# Mutating a nanobody against Pararhodobacter marinus TfoX

The starting design was a 114-residue nanobody (VHH) set against the competence protein TfoX from Pararhodobacter marinus, or possibly one domain of it. All structures here were modeled, so every effect on binding is a prediction, not a measurement.

Target sequence: MASSAETVAFMREQLSGAGMVEAKRMFGEWGLYLDGKFIGVICDDTLYLKDLPGARAAFPEAETAPPYPGAKPALVASPLLDEPERLCRVARAVWDDLPVPRPKTPRKKP

Starting nanobody: QVQLQESGGGLVQAGGSLRLSCAASGSLSSFNSVGWYRQAPGKQREFVAISYKEFNFYAGSVKGRFTISRDNAKNTVYLQMNSLEPEDTAVYYCNVRRGGTRYWGQGTQVTVSA

Folding the sequences together gives this model.
Amino acid sequence: MASSAETVAFMREQLSGAGMVEAKRMFGEWGLYLDGKFIGVICDDTLYLKDLPGARAAFPEAETAPPYPGAKPALVASPLLDEPERLCRVARAVWDDLPVPRPKTPRKKP
Amino acid sequence: QVQLQESGGGLVQAGGSLRLSCAASGSLSSFNSVGWYRQAPGKQREFVAISYKEFNFYAGSVKGRFTISRDNAKNTVYLQMNSLEPEDTAVYYCNVRRGGTRYWGQGTQVTVSA
């Protein structure tokens, strides 16, 4: 089942303390970005954040589950939607553990 | 400072329904959110549902079968549980959040027989 636009907007608002939050529609779900990095997804009105060491340390009680069949398990973060300060710390911890996008290296031509 | 008392648990056959209630000692409208968690024997306490503002969120395993609601006039939080399965057997805890603090009830046992 797809997530409602109202639910996605609410989740973005609860995450807004972490930085610039964008949600990009994907087939049947939403990709979630914080300050340019992909940090998770919203599927079936459920918030998932990538299961990375900093986020797991900040949210050790988190349930993990795949957002959809075949996906990597992620942290189920919906329980934190009523705690936006903590939710933002967990989202920031995901961001901190993601690689910085590398500048594109000019390709050598023959 | 906040006292919560759950009721409505019991033994039910698979496919049956139960409605859990949670009475709060303070004004329910003063809490930012209300919710339900559960803990089965030998397992960690797990998220079931929360209600925050006009939004309700559910664990995937209960979505479509369970409904959280509240009645501010009665200072009561409810969990309507339909289509119960043996895997729903657990102690169910209600909780509320106010001022950054989460308060928990003592729990009510739900047992679902095959």
């Amino acid at each position: 089942m797809a997530s409602s636009a109202e639910t996605v907007a609410f989740m973005r608002e609860q995450l807004s303390g972490a930085g610039m939050v964008e949600a990009k529609r994907m087939f049947g779900e939403w990709g979630l970005y914080l300050d340019g990095k992909f940090i998770g997804v919203i599927c079936d009105d459920t918030l998932y954040l990538k299961d990375l060491p900093g986020a797991r340390a900040a949210f050790p009680e988190a349930e993990t589950a795949p957002p959809y069949p075949g996906a990597k398990p992620a942290l189920v973060a919906s329980p934190l939607l009523d705690e936006p300060e903590r939710l933002c710390r967990v989202a920031r911890a995901v961001w901190d553990d993601l690689p910085v996008p590398r500048p594109k290296t000019p390709r050598k031509k023959p | 400072q906040v006292q919560l008392q759950e009721s409505g648990g019991g033994l039910v056959q698979a496919g049956g329904s139960l409605r859990l209630s949670c009475a709060a000692s303070g004004s329910l409208s003063s809490f930012n959110s209300v919710g339900w968690y559960r803990q089965a024997p030998g397992k960690q306490r797990e998220f079931v549902a929360i209600s925050y503002k006009e939004f309700n969120f559910y664990a995937g395993s209960v979505k479509g079968r369970f409904t959280i609601s509240r009645d501010n006039a009665k200072n009561t939080v409810y969990l309507q549980m339909n289509s119960l399965e043996p895997e729903d057997t657990a102690v169910y805890y209600c909780n509320v959040r106010r001022g950054g603090t989460r308060y928990w009830g003592q729990g009510t046992q739900v047992t679902v027989s095959a």

Residues are numbered sequentially along each chain, without an antibody numbering scheme.

The nanobody sat across two helical stretches of the target and their neighboring acidic loops. In CDR2, Y52, F55 and F57 gathered around target F10, with Y52 also reaching target D82, F55 reaching E6, and F57 reaching M11 and L81. Nanobody F47 and I50 rested on target P79.

Target D82 accepted a side-chain hydrogen bond from S33 in CDR1 and a backbone one from R97 in CDR3. Nanobody R97 also formed a salt bridge with target E83, while R102 bridged both D82 and E83. Framework K63 paired with target D44 and hydrogen-bonded to its backbone and to T46.

All mutations below were in the nanobody, each variant being built on and compared with the best design so far.

## 1. Y52A

Y52A was predicted to bind better and was carried forward. The tyrosine had lain against target F10 and D82, which alanine hardly reached. However, nanobody K53 now met F10, and F57 gained contact with target T7. Removing the ring may have let CDR2 settle more comfortably against the helix.

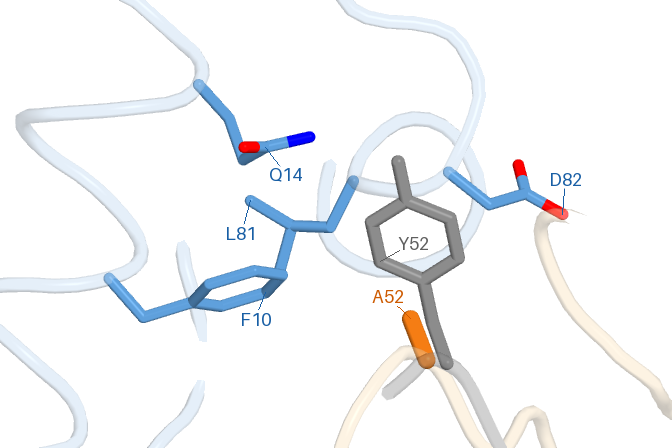
Y52A beside target F10, L81 and D82, with the old side chain gray, the new one orange and target residues blue. In every panel, a dashed line is a polar contact in that particular model; the text counts only contacts that most of the models share.

## 2. S33D + F57W + R102V

Computed binding fell sharply with S33D + F57W + R102V, and the complex could not be modeled reliably. Aspartate replaced a hydrogen-bond donor to target D82 with a like charge, tryptophan enlarged the ring lying on F10, M11 and L81, and valine could not form salt bridges. Any of these could have been responsible.

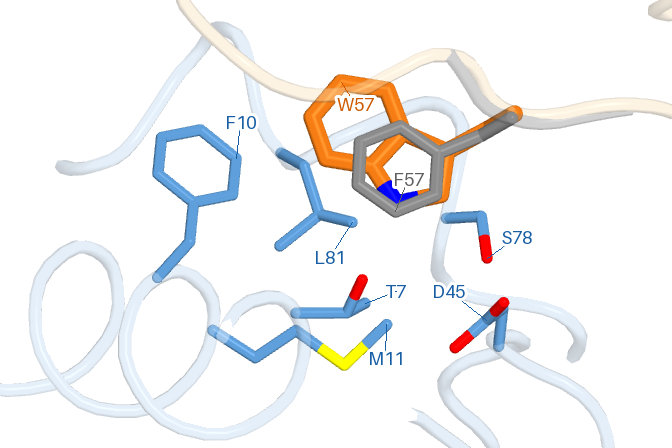
F57W overlaid on the earlier design's pose, near target F10, M11 and L81.

## 3. S33N

S33N was predicted to bind worse. Asparagine still touched target D82, but its hydrogen bond went to the backbone, whereas serine's had gone to the side chain. The short hydroxyl probably suited the carboxylate better than the longer amide did.

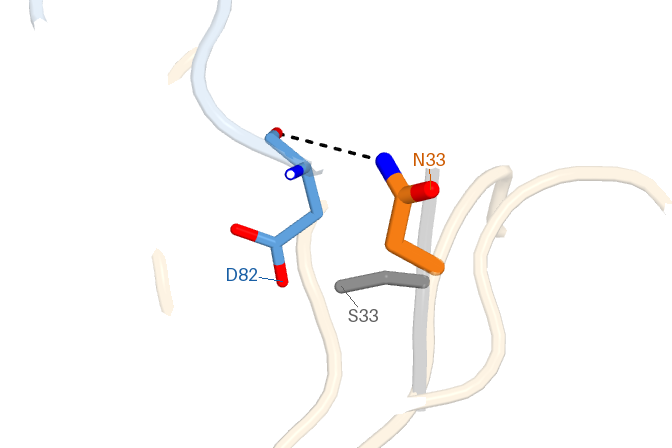
S33N next to target D82.

## 4. R102M

On its own, R102M was predicted to destabilize the complex severely, leaving no dependable pose. Methionine is long and flexible like arginine, but has no charge with which to bridge target D82 and E83. That pairing appeared to be a major anchor.

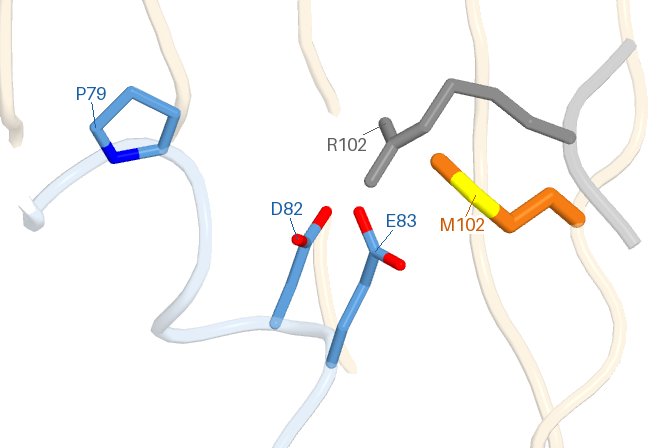
R102M with target P79, D82 and E83.

## 5. S33E

With S33E, computed binding went far down and the nanobody's placement became uncertain. Glutamate put a longer, negative side chain where serine had donated a hydrogen bond to target D82. Repulsion and crowding were both plausible causes.

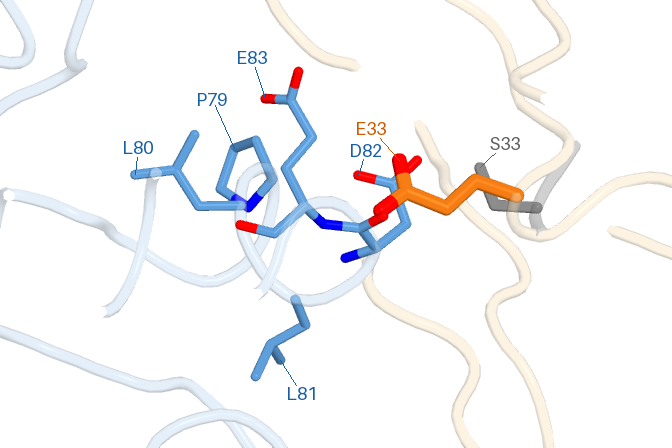
S33E superimposed on the earlier design's pose, beside target L81, D82 and E83.

## 6. I50L

I50L was predicted to stabilize the complex and joined Y52A in the best design so far. Leucine kept isoleucine's contact with target P79 and also reached D82, perhaps because it branches farther from the backbone. Nanobody R97 lost its salt bridge to target E83, suggesting that this particular pair was expendable.

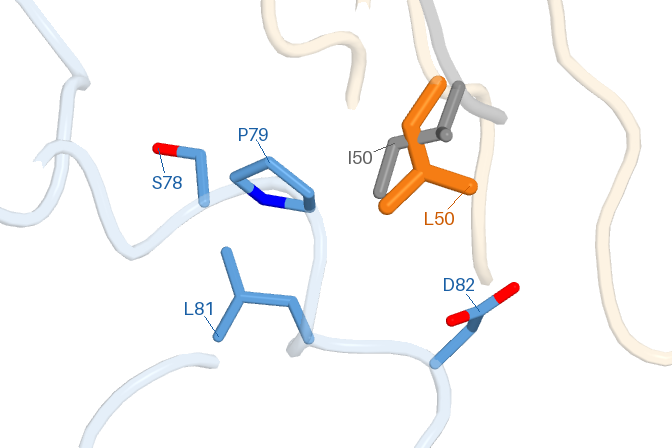
I50L near target P79, L81 and D82.

## 7. F55S + A59G + R97Q

The F55S + A59G + R97Q variant was predicted to bind much worse. Serine traded the ring's packing on target E6, T7 and F10 for a hydrogen bond to T7. Glutamine kept the bond to the D82 backbone but lost arginine's packing on D82 and E83, while glycine, like alanine, only grazed target E63. Lost packing was a likely cost, though the mutations could not be separated.

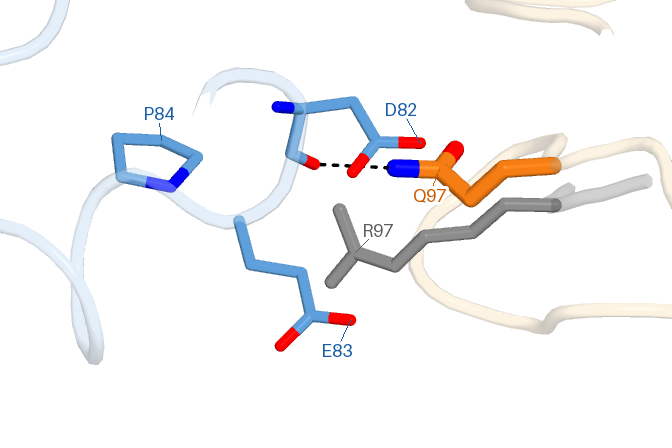
R97Q beside target D82, E83 and P84.

## 8. A52M

A52M left computed binding essentially unchanged, so alanine stayed. Methionine restored contact with target F10 and D82, but nanobody L50 came away from target P79, and the effects may have canceled. Position 52 evidently had room for a flexible chain, so the rigid ring was the likelier problem with tyrosine.

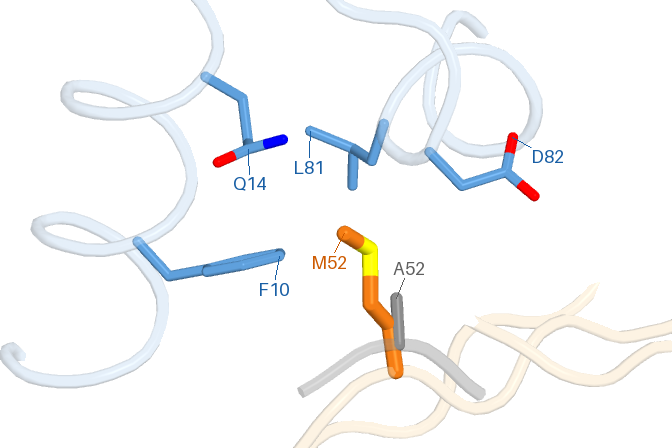
A52M among target F10, Q14, L81 and D82.

## 9. F57I

Computed binding dropped steeply for F57I, and no trustworthy pose emerged. Phenylalanine had spanned target T7, F10, M11, S78 and L81, linking both helical stretches. Isoleucine is also hydrophobic, but its shorter, branched shape probably could not cover that surface.

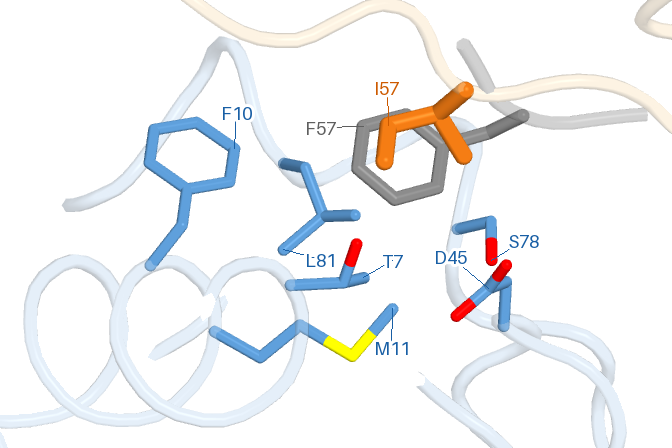
F57I with target T7, F10, M11, S78 and L81.

## 10. L50K + F57L + R97S

Together, L50K + F57L + R97S were predicted to destabilize the complex greatly, and the pose was unresolved. They put a charge by target P79, removed the ring from the F10 patch and shortened the side chain that had reached the D82 backbone. Given F57I, losing the ring was a reasonable suspect, but it was not isolated here.

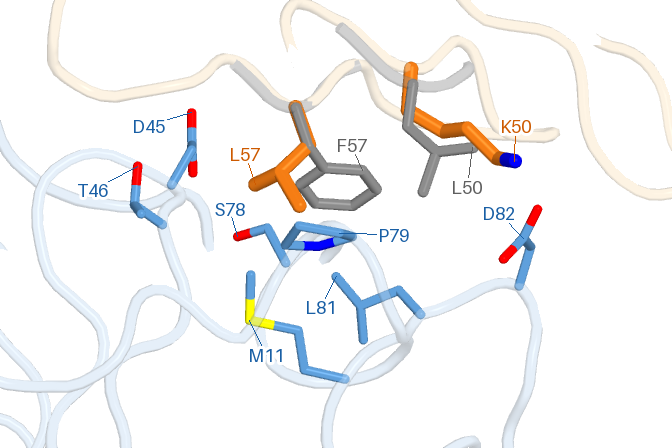
F57L and L50K laid onto the earlier design's pose, near target M11, P79, L81 and D82.

## 11. F55N + R97T + R102N

F55N + R97T + R102N was predicted to bind far worse, with no reliable arrangement of the chains. Small polar residues replaced a ring on target F10 and both arginines facing D82 and E83. The R102M result suggested that losing the charge at 102 could have sufficed.

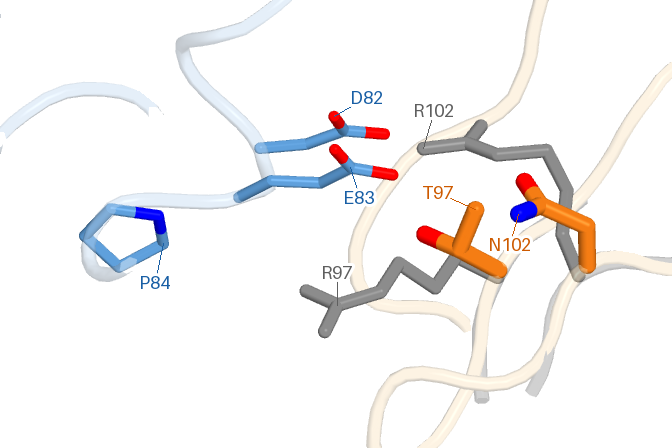
R97T and R102N overlaid on the earlier design's pose, by target D82 and E83.

## 12. L50K + K53R + R102K

For L50K + K53R + R102K, computed binding went down markedly. K50 added a salt bridge to target D82 and a hydrogen bond to the P79 backbone, and R53 paired with target E13 while staying on F10. But K102 bridged only E83, and nanobody F57 lost target T7. The new charge pairs may not have repaid the cost of burying a lysine or of giving up arginine's hold on both acids.

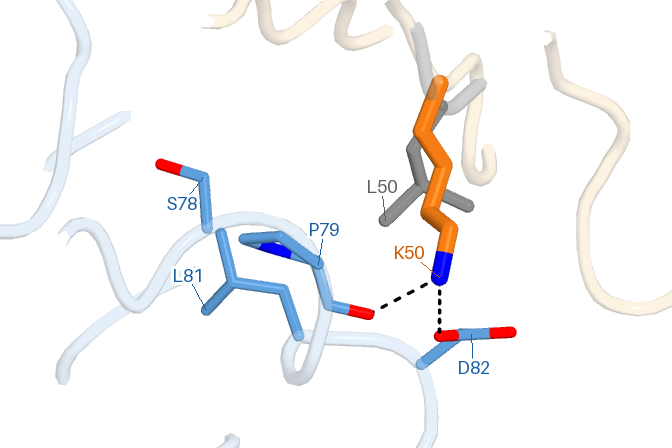
L50K beside target S78, P79, L81 and D82.

## 13. R97N

R97N made no appreciable difference to predicted binding and was not kept. Asparagine preserved the hydrogen bond to the backbone of target D82 while giving up the packing on D82 and E83. Neither arginine's charge nor its bulk seemed necessary here, which shifted suspicion in variant 7 toward F55S and A59G.

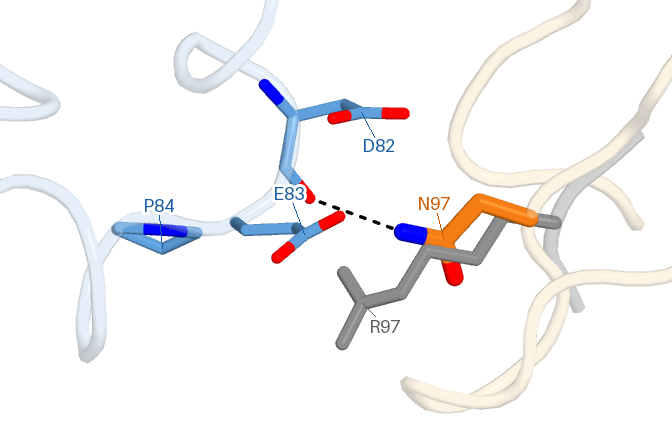
R97N with target D82, E83 and P84.

## 14. L50Y

A large predicted destabilization followed L50Y, and the model gave no credible pose. Leucine had fitted against target P79 and D82, in a space that was probably too tight for a rigid aromatic ring.

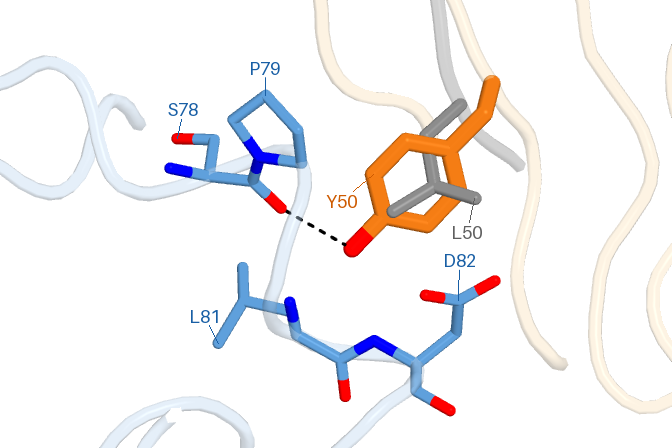
L50Y near target P79, L81 and D82.

## 15. K53L + F55Y + R97Y

Combining K53L + F55Y + R97Y sent computed binding far down. L53 still lay on target F10, and Y55 kept E6 and F10 but lost T7. Y97 packed on D82 and E83 without the backbone hydrogen bond. That bond may have mattered, as may the loss of positive charge near an acidic surface, but these modest contact changes did not clearly explain so large a drop.

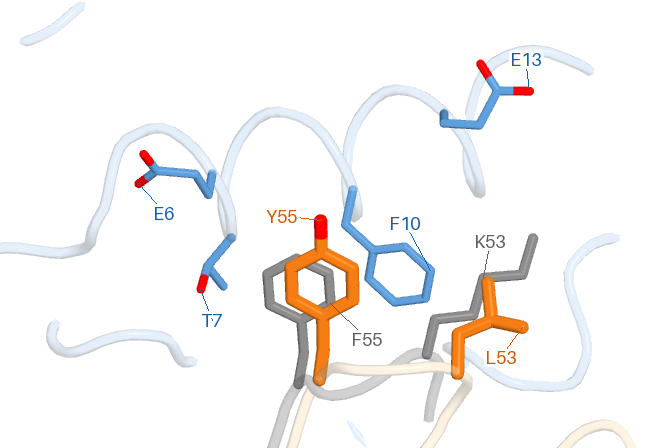
F55Y and K53L along target E6, T7, F10 and E13.

## 16. F55Q

The F55Q variant was predicted to bind worse. Glutamine stayed against target E6 and F10 and hydrogen-bonded to T7, while nanobody L50 lost target P79. A polar amide was probably a poorer partner for F10 than a hydrophobic side chain, even with the added bond.

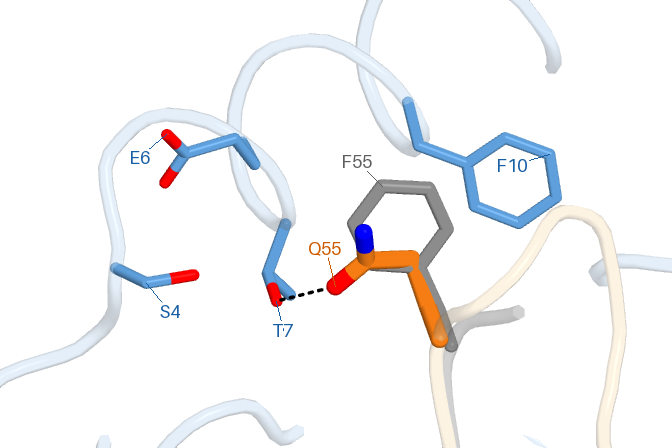
F55Q beside target S4, E6, T7 and F10.

## 17. F55L + A59N + R97K

Computed binding went up with F55L + A59N + R97K, and all three were carried forward. Leucine kept a hydrophobic contact with target E6 and F10, and lysine retained the bond to the D82 backbone. Asparagine formed a hydrogen bond to target E63, which alanine had scarcely reached.

Some packing was lost: positions 55 and 57 left target T7, L50 left P79, and position 97 no longer lay against D82 and E83. The new E63 bond could explain the gain, but no variant tested it alone.

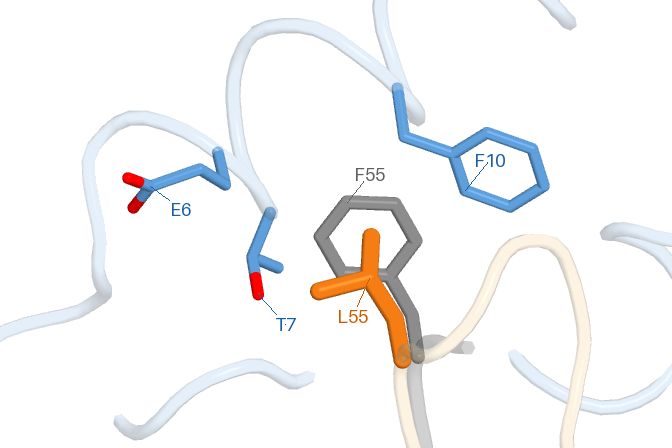
F55L against target E6, T7 and F10.

## 18. S33T + L50I + R102H

S33T + L50I + R102H was predicted to bind much worse and yielded no reliable pose. Threonine added a methyl group beside target D82, and isoleucine reversed an earlier favorable mutation. Histidine, shorter than arginine and mostly neutral, was unlikely to bridge D82 and E83. All three may have contributed.

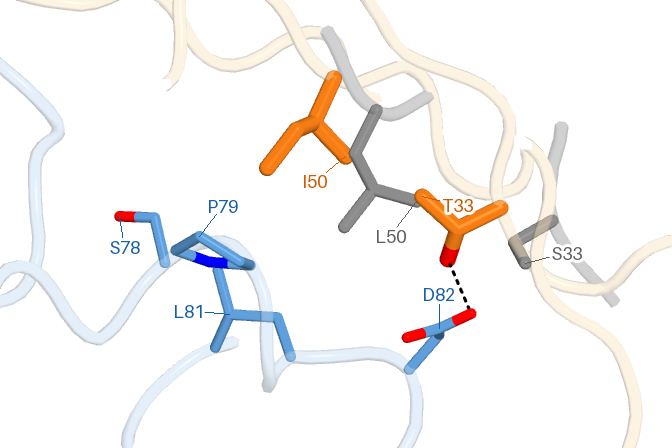
L50I and S33T near target P79, L81 and D82.

## The final design

Variant 17 was the best overall, carrying I50L + Y52A + F55L + A59N + R97K. It was predicted to bind far better than the start, with a confidently modeled interface.

Final nanobody: QVQLQESGGGLVQAGGSLRLSCAASGSLSSFNSVGWYRQAPGKQREFVALSAKELNFYNGSVKGRFTISRDNAKNTVYLQMNSLEPEDTAVYYCNVKRGGTRYWGQGTQVTVSA

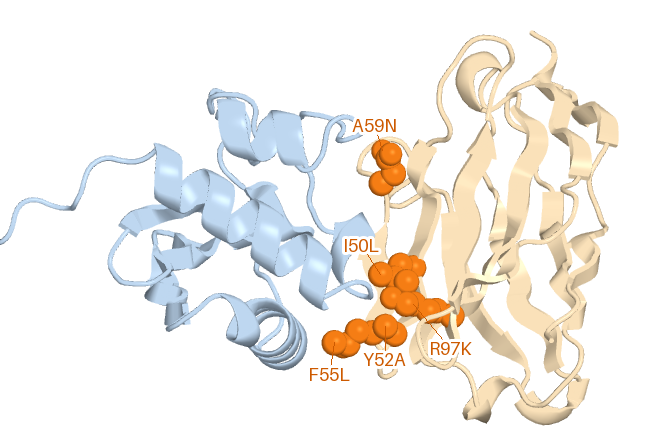
The final complex, with the target pale blue, the nanobody pale orange and side chains that differ from the start as orange spheres.

## What this target wants from a binder

At the target's acidic D82 and E83, the predictions favored nanobody R102 bridging both carboxylates and a small serine at 33 bonding to D82. Every variant that changed either fared worse. Position 97 was more forgiving: arginine, asparagine and lysine all served as donors to the D82 backbone.

Around target F10, M11 and L81, they favored phenylalanine at nanobody 57, supported by a hydrophobic residue at 55, either leucine or phenylalanine. Alanine or methionine suited 52, and leucine was the preferred fit at 50.

At the edges, nanobody F47 on target P79, K53 on F10, and K63 on D44 and T46 were present in the final model, though their individual worth was untested. Nanobody N59 offered a promising bond to target E63, with nanobody E46 remaining a possible source of repulsion nearby.

The predictions argued against acidic or longer side chains at 33, tyrosine at 50 or 52, a polar residue at 55, and giving up the ring at 57 or the arginine at 102. Extra hydrogen bonds and salt bridges did not make up for disturbing those positions.